Engineer: The target is a lipocalin-like domain-containing protein from Pseudomonadota.

Target sequence: MSANLFTGTWRIVWMSAWDQDYVDMEVPGHVTFETARSGRFQFGLVQGQMDCRRQGRRVDFTWEGADEGDEMSGRGIAEIVDGELHGHLYIHLGDYSAFRAVRRSVATDKDGTGL

Starting minibinder: DERSRQLPQQIAKVVLRIARRLAAGTLSPAELAKLLKVARPLFVKWVDHNFGPEAARRAEAALNQ

The predicted pose of the binder on its target:
């Protein structure tokens, strides 16, 4: 049950630390859960790959990636609340942001690779 | 607030991306236009936060010339 709750692409619509124009500067900001244990995200120039652990309506993850050329890693959590993804993203030795995302509509996948 | 504290870093990141691409000779006109479209509203918001809405309106008008 919980494995299907997260799978797919979630469009980031708010982050507490960063403006939406920045979040979407390269591609629409998103979090994608690929398998029960894997996913990826991008906001701004930060791209991360997640190692996920699902626990009911909650997922905990560690991640690694880069901010353009600057290597980064961290952790986070996300939860499904009323059909929305509510999360917290931590950059190791760096910034923190809360985020909210909505499930991306399949019918709007005409401008790119599903974003 | 937290987002306001991050505006200079966000602006700096956009500027650094432009600068790196210029130095590398890999910045297309389309990419430059896209990055400037990101930088402008961030700057206007920064002006608003630090100097108020009237200054922000003037900044936005100047950038749209």
């Amino acid at each position: 049950m919980s494995a299907n709750l997260f799978t797919g692409t979630w469009r980031i619509v708010w982050m507490s630390a960063w403006d939406q124009d920045y979040v979407d500067m390269e591609v629409p900001g998103h979090v994608t859960f690929e398998t029960a244990r894997s996913g990826r995200f991008q906001f701004g120039l930060v791209q991360g790959q997640m190692d996920c652990r699902r626990q009911g309506r909650r997922v905990d993850f560690t991640w690694e990636g880069a901010d353009e050329g600057d290597e980064m890693s961290g952790r986070g959590i996300a939860e499904i609340v009323d059909g929305e993804l509510h999360g917290h993203l931590y950059i190791h030795l760096g910034d923190y942001s809360a985020f909210r995302a909505v499930r991306r509509s399949v019918a709007t996948d005409k401008d790119g690779t599903g974003l | 607030d937290e987002r306001s504290r991050q505006l200079p870093q966000q602006i700096a990141k956009v500027v650094l991306r432009i600068a790196r691409r210029l130095a590398a000779g890999t910045l297309s006109p389309a990419e430059l236009a896209k990055l400037l479209k990101v930088a402008r509203p961030l700057f206007v918001k920064w002006v608003d936060h630090n100097f108020g809405p009237e200054a922000a309106r003037r900044a936005e008008a100047a950038l749209n010339q």

All structures and changes in binding here are computed predictions, unconfirmed by measurement.

Before I put R20W and V38Y on the order sheet, do they hurt binding?

Analyst: Yes, predicted binding suffers badly. Binder Arg20, on helix 1, forms a salt bridge with target Glu68, while Val38, on helix 2, rests against target Met25. The variant has no reliable placement, so a lost charge pair and crowding by the larger rings are only possible causes. The starting design remains the current lead.

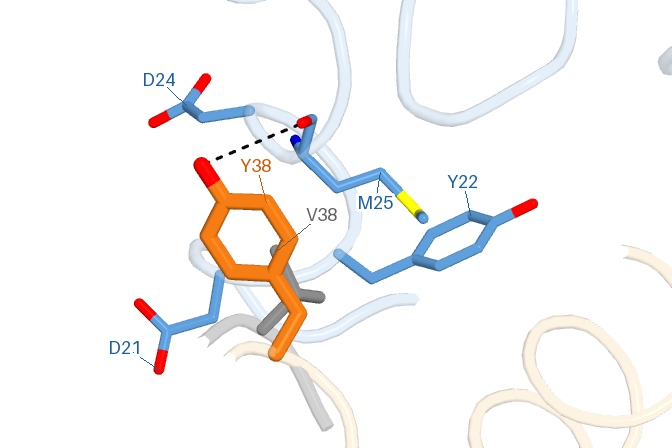
V38Y with target Asp21, Tyr22, Asp24 and Met25; close-ups show the old side chain in gray, the new in orange and target residues in blue. Throughout, dashed lines are the polar contacts of just the one model drawn; only those that persist from model to model count as bonds in the text.

Engineer: Does Q6R lose or gain affinity relative to the current lead?

Analyst: It gains a great deal of predicted affinity. On binder helix 1, Gln6 lies against target Ala17 and hydrogen-bonds to target Asp95. Arginine keeps the Ala17 contact and forms a salt bridge with Asp95, so pairing a positive charge with that acid probably explains the gain. Binder Arg17 also picks up target Met25. Q6R carries forward.

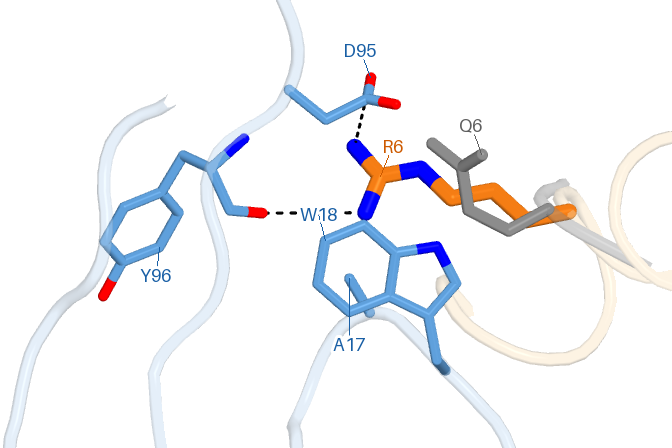
Q6R with target Ala17, Trp18, Asp95 and Tyr96.

Engineer: Does the variant with R17Y and P41V retain less affinity?

Analyst: No, it is predicted to hold more. Binder Arg17 makes salt bridges to target Glu26 and Glu68. Tyrosine gives those up, but lies against both acids and target Met25 and Leu45, and hydrogen-bonds to Glu26. On helix 2, Val41 settles against target Asp21, which proline only grazes. A closer fit at either site may outweigh some packing lost near the binder's N-terminus. Both swaps are kept.

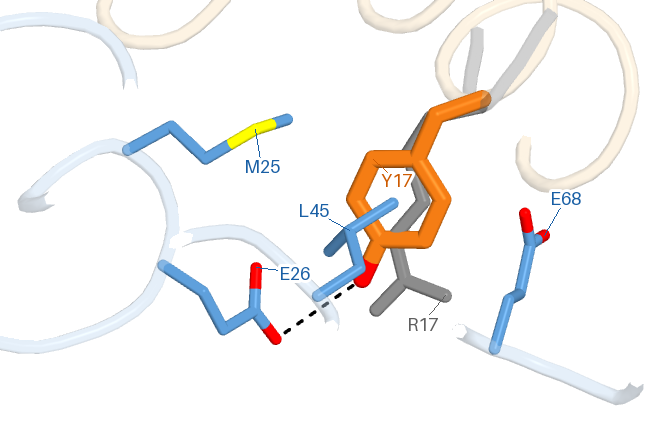
R17Y with target Met25, Glu26, Leu45 and Glu68.

Engineer: Is binding preserved with K13N and V41M?

Analyst: No, predicted binding is sharply reduced, and both are dropped. Binder Lys13 lies along target Tyr22 and pairs with target Asp67, while Val41 meets target Asp21. Short, neutral asparagine cannot make that salt bridge, and methionine may be too long, but the variant's position is too uncertain to tell.

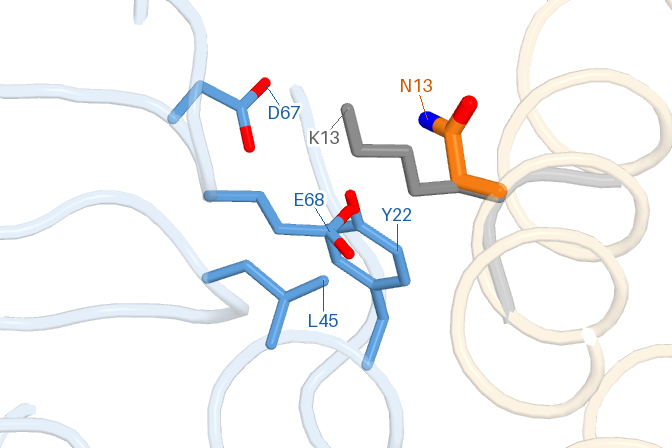
K13N, overlaid on the earlier design, with target Tyr22, Leu45, Asp67 and Glu68.

Engineer: How would you characterise the impact of V14L and K45N on the bound state?

Analyst: The modelled bound state is strongly destabilised. Binder Val14 nestles against target Tyr22 and Met25, and binder Lys45 bridges target Asp19 and Asp21. After the swaps the binder shifts: Leu14 meets target Leu45, Asn45 only brushes target Gly69, Asp70 and Glu71, and Arg6 loses its salt bridge. Added bulk or lost charge could be responsible, and neither swap stays.

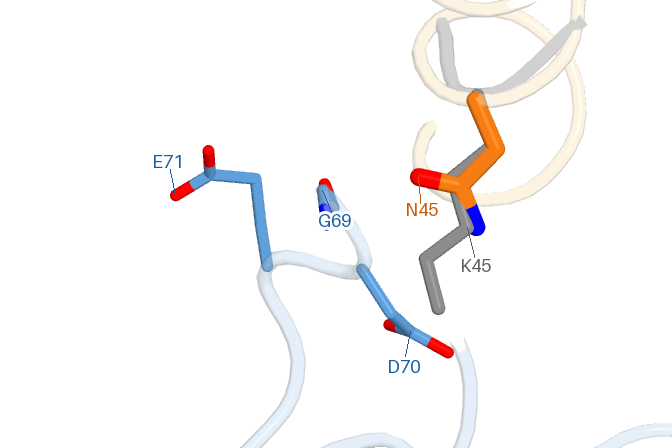
K45N, with the binders overlaid, beside target Gly69, Asp70 and Glu71.

Engineer: Before I order R20Q with K34L, do they hurt binding?

Analyst: Yes, binding is predicted to suffer greatly, so the current lead stands. Binder Arg20 pairs with target Glu68, and Lys34 on helix 2 hydrogen-bonds to the backbone of target Glu26. No dependable arrangement emerges for the variant, though removing positive charges beside an acidic surface is a plausible cost.

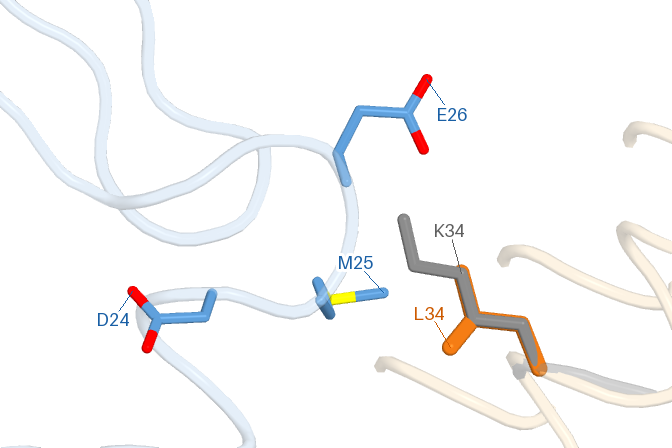
K34L, overlaid on the earlier design, with target Asp24, Met25 and Glu26.

Engineer: Do R3Y and Q10W together lose or gain affinity?

Analyst: They lose predicted affinity and are set aside. Binder Tyr3 gains a hydrogen bond to target Asp19, which Arg3 hardly reaches. Binder Trp10 still contacts target Trp18 and Tyr22, but lacks the hydrogen bond from Gln10 to the Asp19 backbone. That bond may matter more than a larger ring, although this round does not separate the swaps.

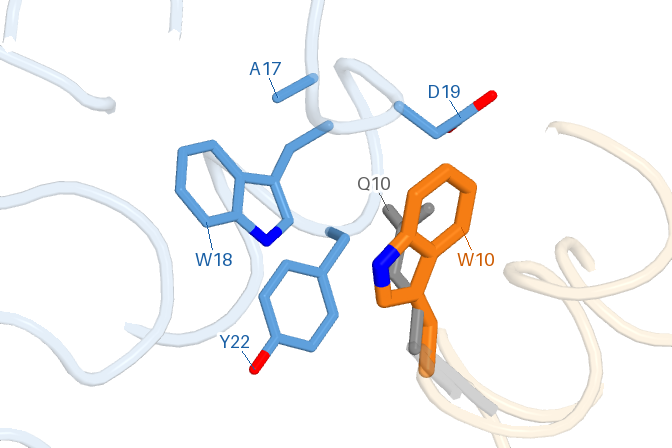
Q10W with target Ala17, Trp18, Asp19 and Tyr22.

Engineer: Does the variant with R6L and V41Y retain less affinity than the current lead?

Analyst: Yes, far less in the prediction. Binder Leu6 sits against target Gly94, without arginine's bridge to target Asp95. Position 41 moves from target Asp21 to Asp19, where tyrosine bonds to the backbone. The binder shifts, and its Gln10 and Lys34 lose their bonds to the target backbone. This fits a need for charge at position 6, though the bulky tyrosine may contribute. Neither is kept.

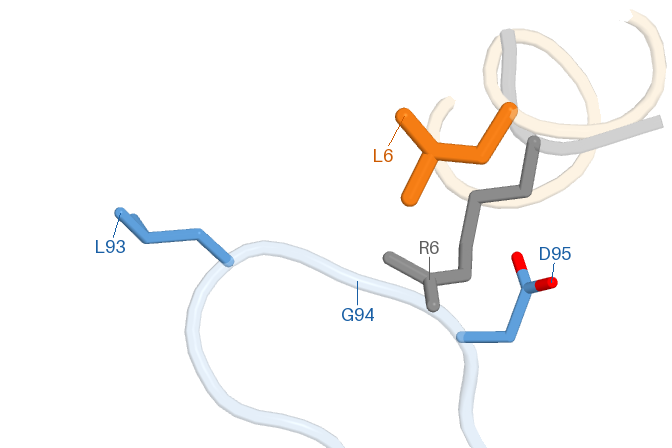
R6L, with the binders overlaid, beside target Leu93, Gly94 and Asp95.

Engineer: Is binding preserved in the K37Q variant?

Analyst: Yes, predicted binding is essentially preserved. Neither lysine nor glutamine at this helix 2 position makes lasting contact with the target, which suggests that a positive charge matters mainly where it has a partner. The current lead keeps Lys37.

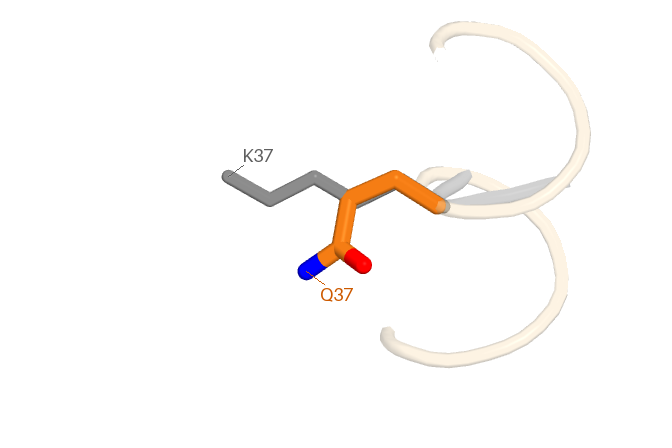
K37Q, with no target residue near enough to draw.

Engineer: What do R6I and L42A do to the bound state?

Analyst: They greatly destabilise it in the model, and both are discarded. Binder Ile6 touches target Asp95 but cannot pair with its charge as arginine does. On helix 2, Leu42 covers target Asp19 and Tyr22, whereas alanine reaches neither. The binder slides, breaking the Gln10 bond to the target backbone and moving the Lys13 salt bridge from target Asp67 to Asp70. Either swap could be removing an anchor.

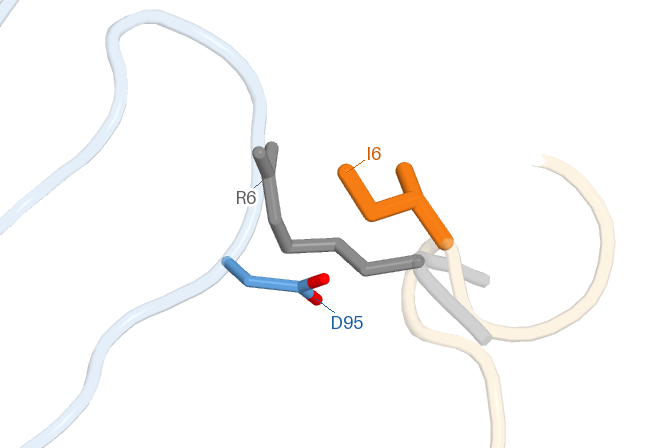
R6I, with the binders overlaid, beside target Asp95.

Engineer: Before Y17H and A30E go on the order sheet, do they hurt binding?

Analyst: No, they are predicted to be essentially neutral. Binder His17 keeps tyrosine's contacts with target Met25, Leu45 and Glu68, and hydrogen-bonds to target Glu26 and Glu68, so the smaller ring seems an adequate substitute. Binder Lys34 loses its bond to Glu26, while binder Arg21 gains a salt bridge there. Position 30 stays clear of the target either way. The current lead is unchanged.

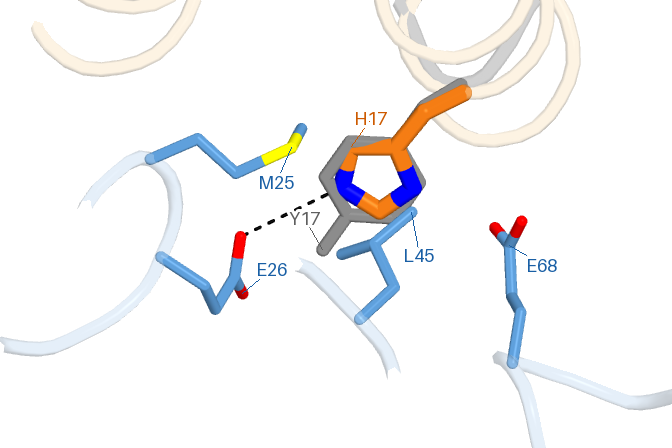
Y17H with target Met25, Glu26, Leu45 and Glu68.

Engineer: Is affinity lost or gained with R20N and K34I?

Analyst: Much predicted affinity is lost, so neither carries forward. Binder Asn20 finds no steady partner in place of arginine's bridge to target Glu68. Binder Ile34 meets target Asp21 instead of bonding to the target's Glu26 backbone. The binder shifts, pulling Gln10 off target Trp18 and the Asp19 backbone. One or both of the original polar links probably help keep the helices aligned on the target.

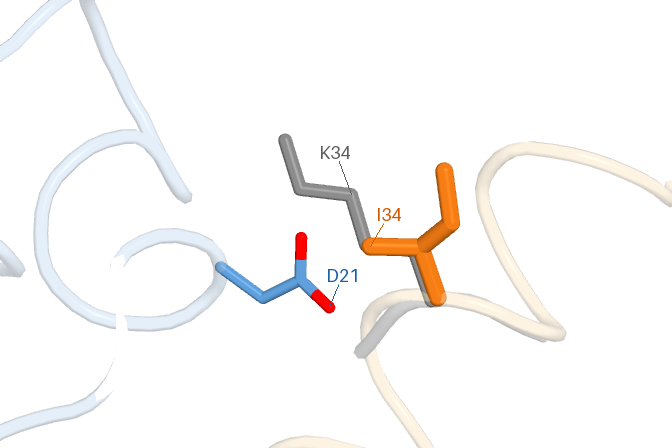
K34I, with the binders overlaid, beside target Asp21.

Engineer: Does R20L with K34L retain less affinity?

Analyst: Yes, it is expected to retain far less, and the current lead stays. Leucine can supply neither the Arg20 bridge to target Glu68 nor the Lys34 bond to target Glu26. The variant cannot be placed with any certainty, and these paired swaps leave open which position matters more.

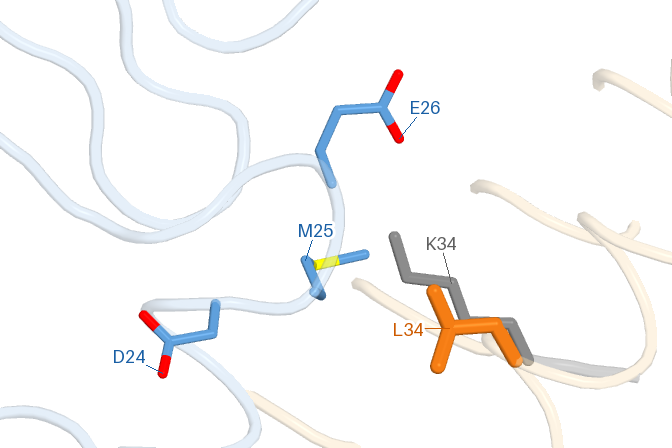
K34L, overlaid on the earlier design, with target Asp24, Met25 and Glu26.

Engineer: Is binding preserved with A33E?

Analyst: Yes, computed binding is about the same. Binder position 33, on helix 2, has no persistent target contact as alanine or glutamate, which probably explains why an extra acid is tolerated. The swap is not adopted.

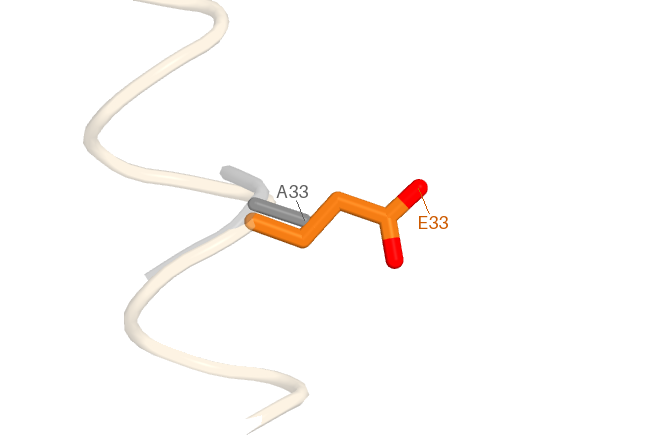
A33E, with no target residue near enough to draw.

Engineer: How would you characterise the impact of K13R and Y17E on the bound state?

Analyst: Its predicted stability is essentially unaltered. Binder Arg13 keeps lysine's contact with target Tyr22 and bridge to target Asp67, and adds target Leu45. Binder Glu17 loses tyrosine's contacts with target Met25 and Glu26 and puts a like charge near target Glu68. Binder Arg20 lets go of Glu68, but neighbouring Arg21 bridges both Glu26 and Glu68. Gains and losses may cancel, and the current lead keeps Lys13 and Tyr17.

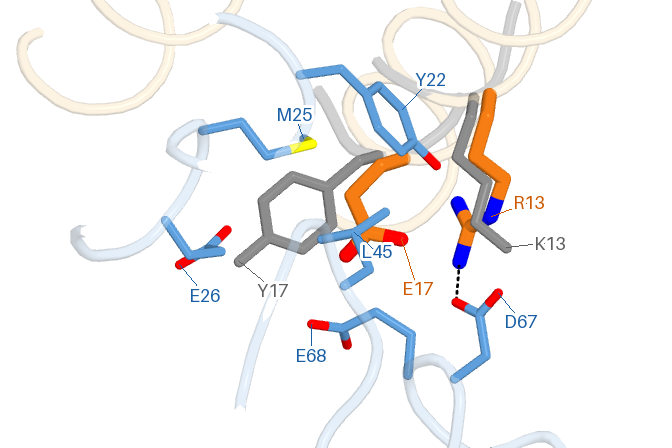
Y17E and K13R with target Tyr22, Met25, Glu26, Leu45, Asp67 and Glu68.

Engineer: Before I order R3S with L22Q, do they hurt binding?

Analyst: No, they actually help in the prediction. Where binder Arg3 only skims target Asp19, Ser3 lies against target Trp18, and its backbone hydrogen-bonds to that of target Ser16. Binder Leu7 also gains contact with Asp19. A small side chain may let the start of helix 1 approach more closely. Binder position 22 has no steady target contact before or after, though an indirect effect is possible. Both swaps join the current lead.

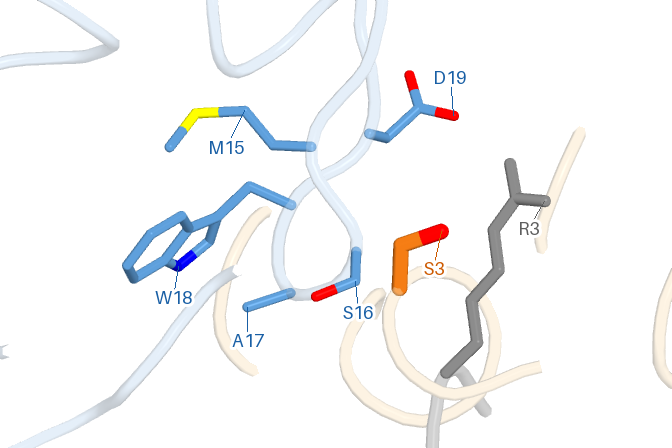
R3S with target Met15, Ser16, Ala17, Trp18 and Asp19.

Engineer: Does K13L lose or gain affinity?

Analyst: It loses a great deal of predicted affinity and is dropped. Binder Lys13 contacts target Tyr22 and bridges target Asp67, whereas with leucine the binder docks differently, placing that residue against target Met25 and Glu26. This single swap isolates position 13. Since arginine is tolerated in one pair and asparagine fares badly in another, positive charge is the likely requirement.

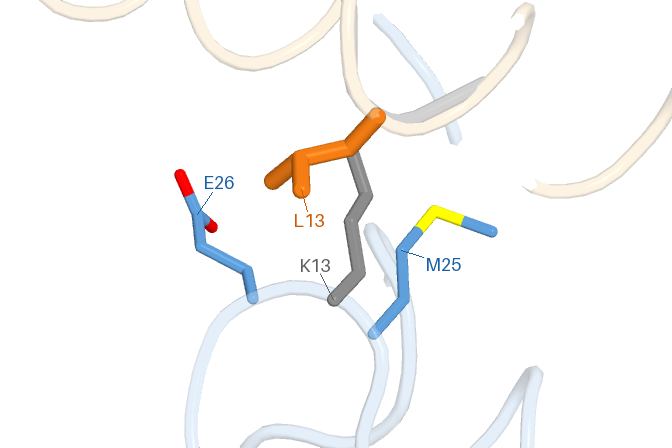
K13L, with the binders overlaid, beside target Met25 and Glu26.

Engineer: Does R20K retain less affinity than the current lead?

Analyst: No, it is predicted to retain about the same. Binder Lys20 keeps arginine's salt bridge with target Glu68, so either positive side chain appears to serve. Binder Lys13 also reaches target Leu45 and Glu68, with no clear benefit. The current lead keeps Arg20.

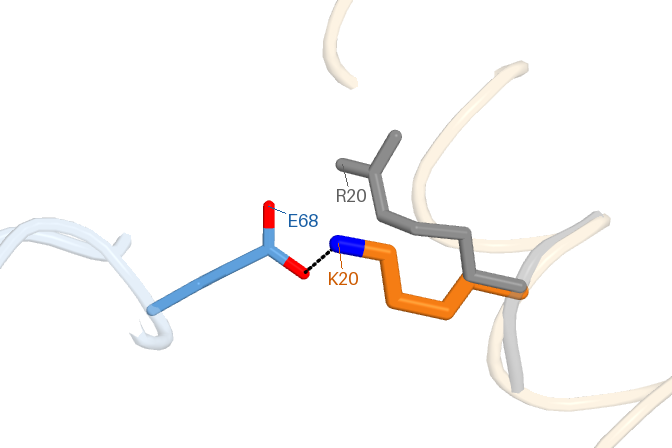
R20K with target Glu68.

Engineer: Which design comes out best overall?

Analyst: The one carrying R3S, Q6R, R17Y, L22Q and P41V. It is predicted to bind far better than the starting design, and its interface is modelled with confidence.

Final sequence: DESSRRLPQQIAKVVLYIARRQAAGTLSPAELAKLLKVARVLFVKWVDHNFGPEAARRAEAALNQ

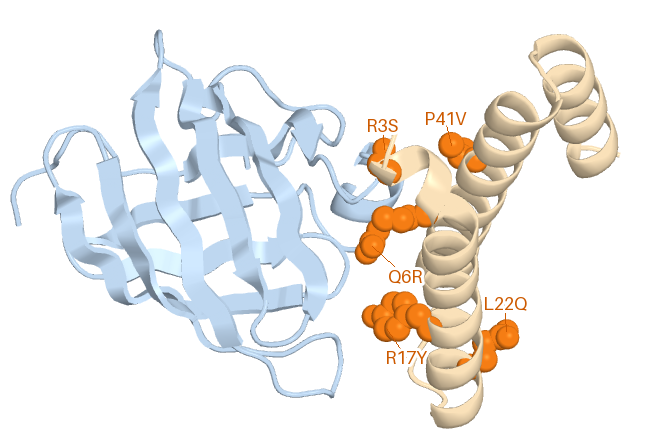
The whole final complex, with the target pale blue, the binder pale orange and side chains that differ from the start as orange spheres.

Engineer: What does this target want from a binder?

Analyst: The predictions favor positive side chains along helix 1, placed to meet the target's acids. The clearest cases are arginine at binder position 6 for target Asp95, and lysine or probably arginine at 13 for target Asp67. Either serves at 20 for target Glu68. Paired swaps also suggest keeping binder Lys45 for target Asp19 and Asp21, and binder Gln10 and Lys34 for their bonds to the target backbone.

Around target Asp21, Tyr22 and Met25, the favored design has compact valines at binder positions 14, 38 and 41 and leucine at 42. A hydrogen-bonding ring suits position 17 without being essential, and small serine appears to suit position 3, though all of these preferences rest on paired swaps.

The predictions argue against replacing the partnered charges at 6, 13, 20 and 45 with neutral side chains, and caution against enlarging the valines or trimming Leu42. Charge changes away from the interface, as at binder positions 33 and 37, are expected to matter little.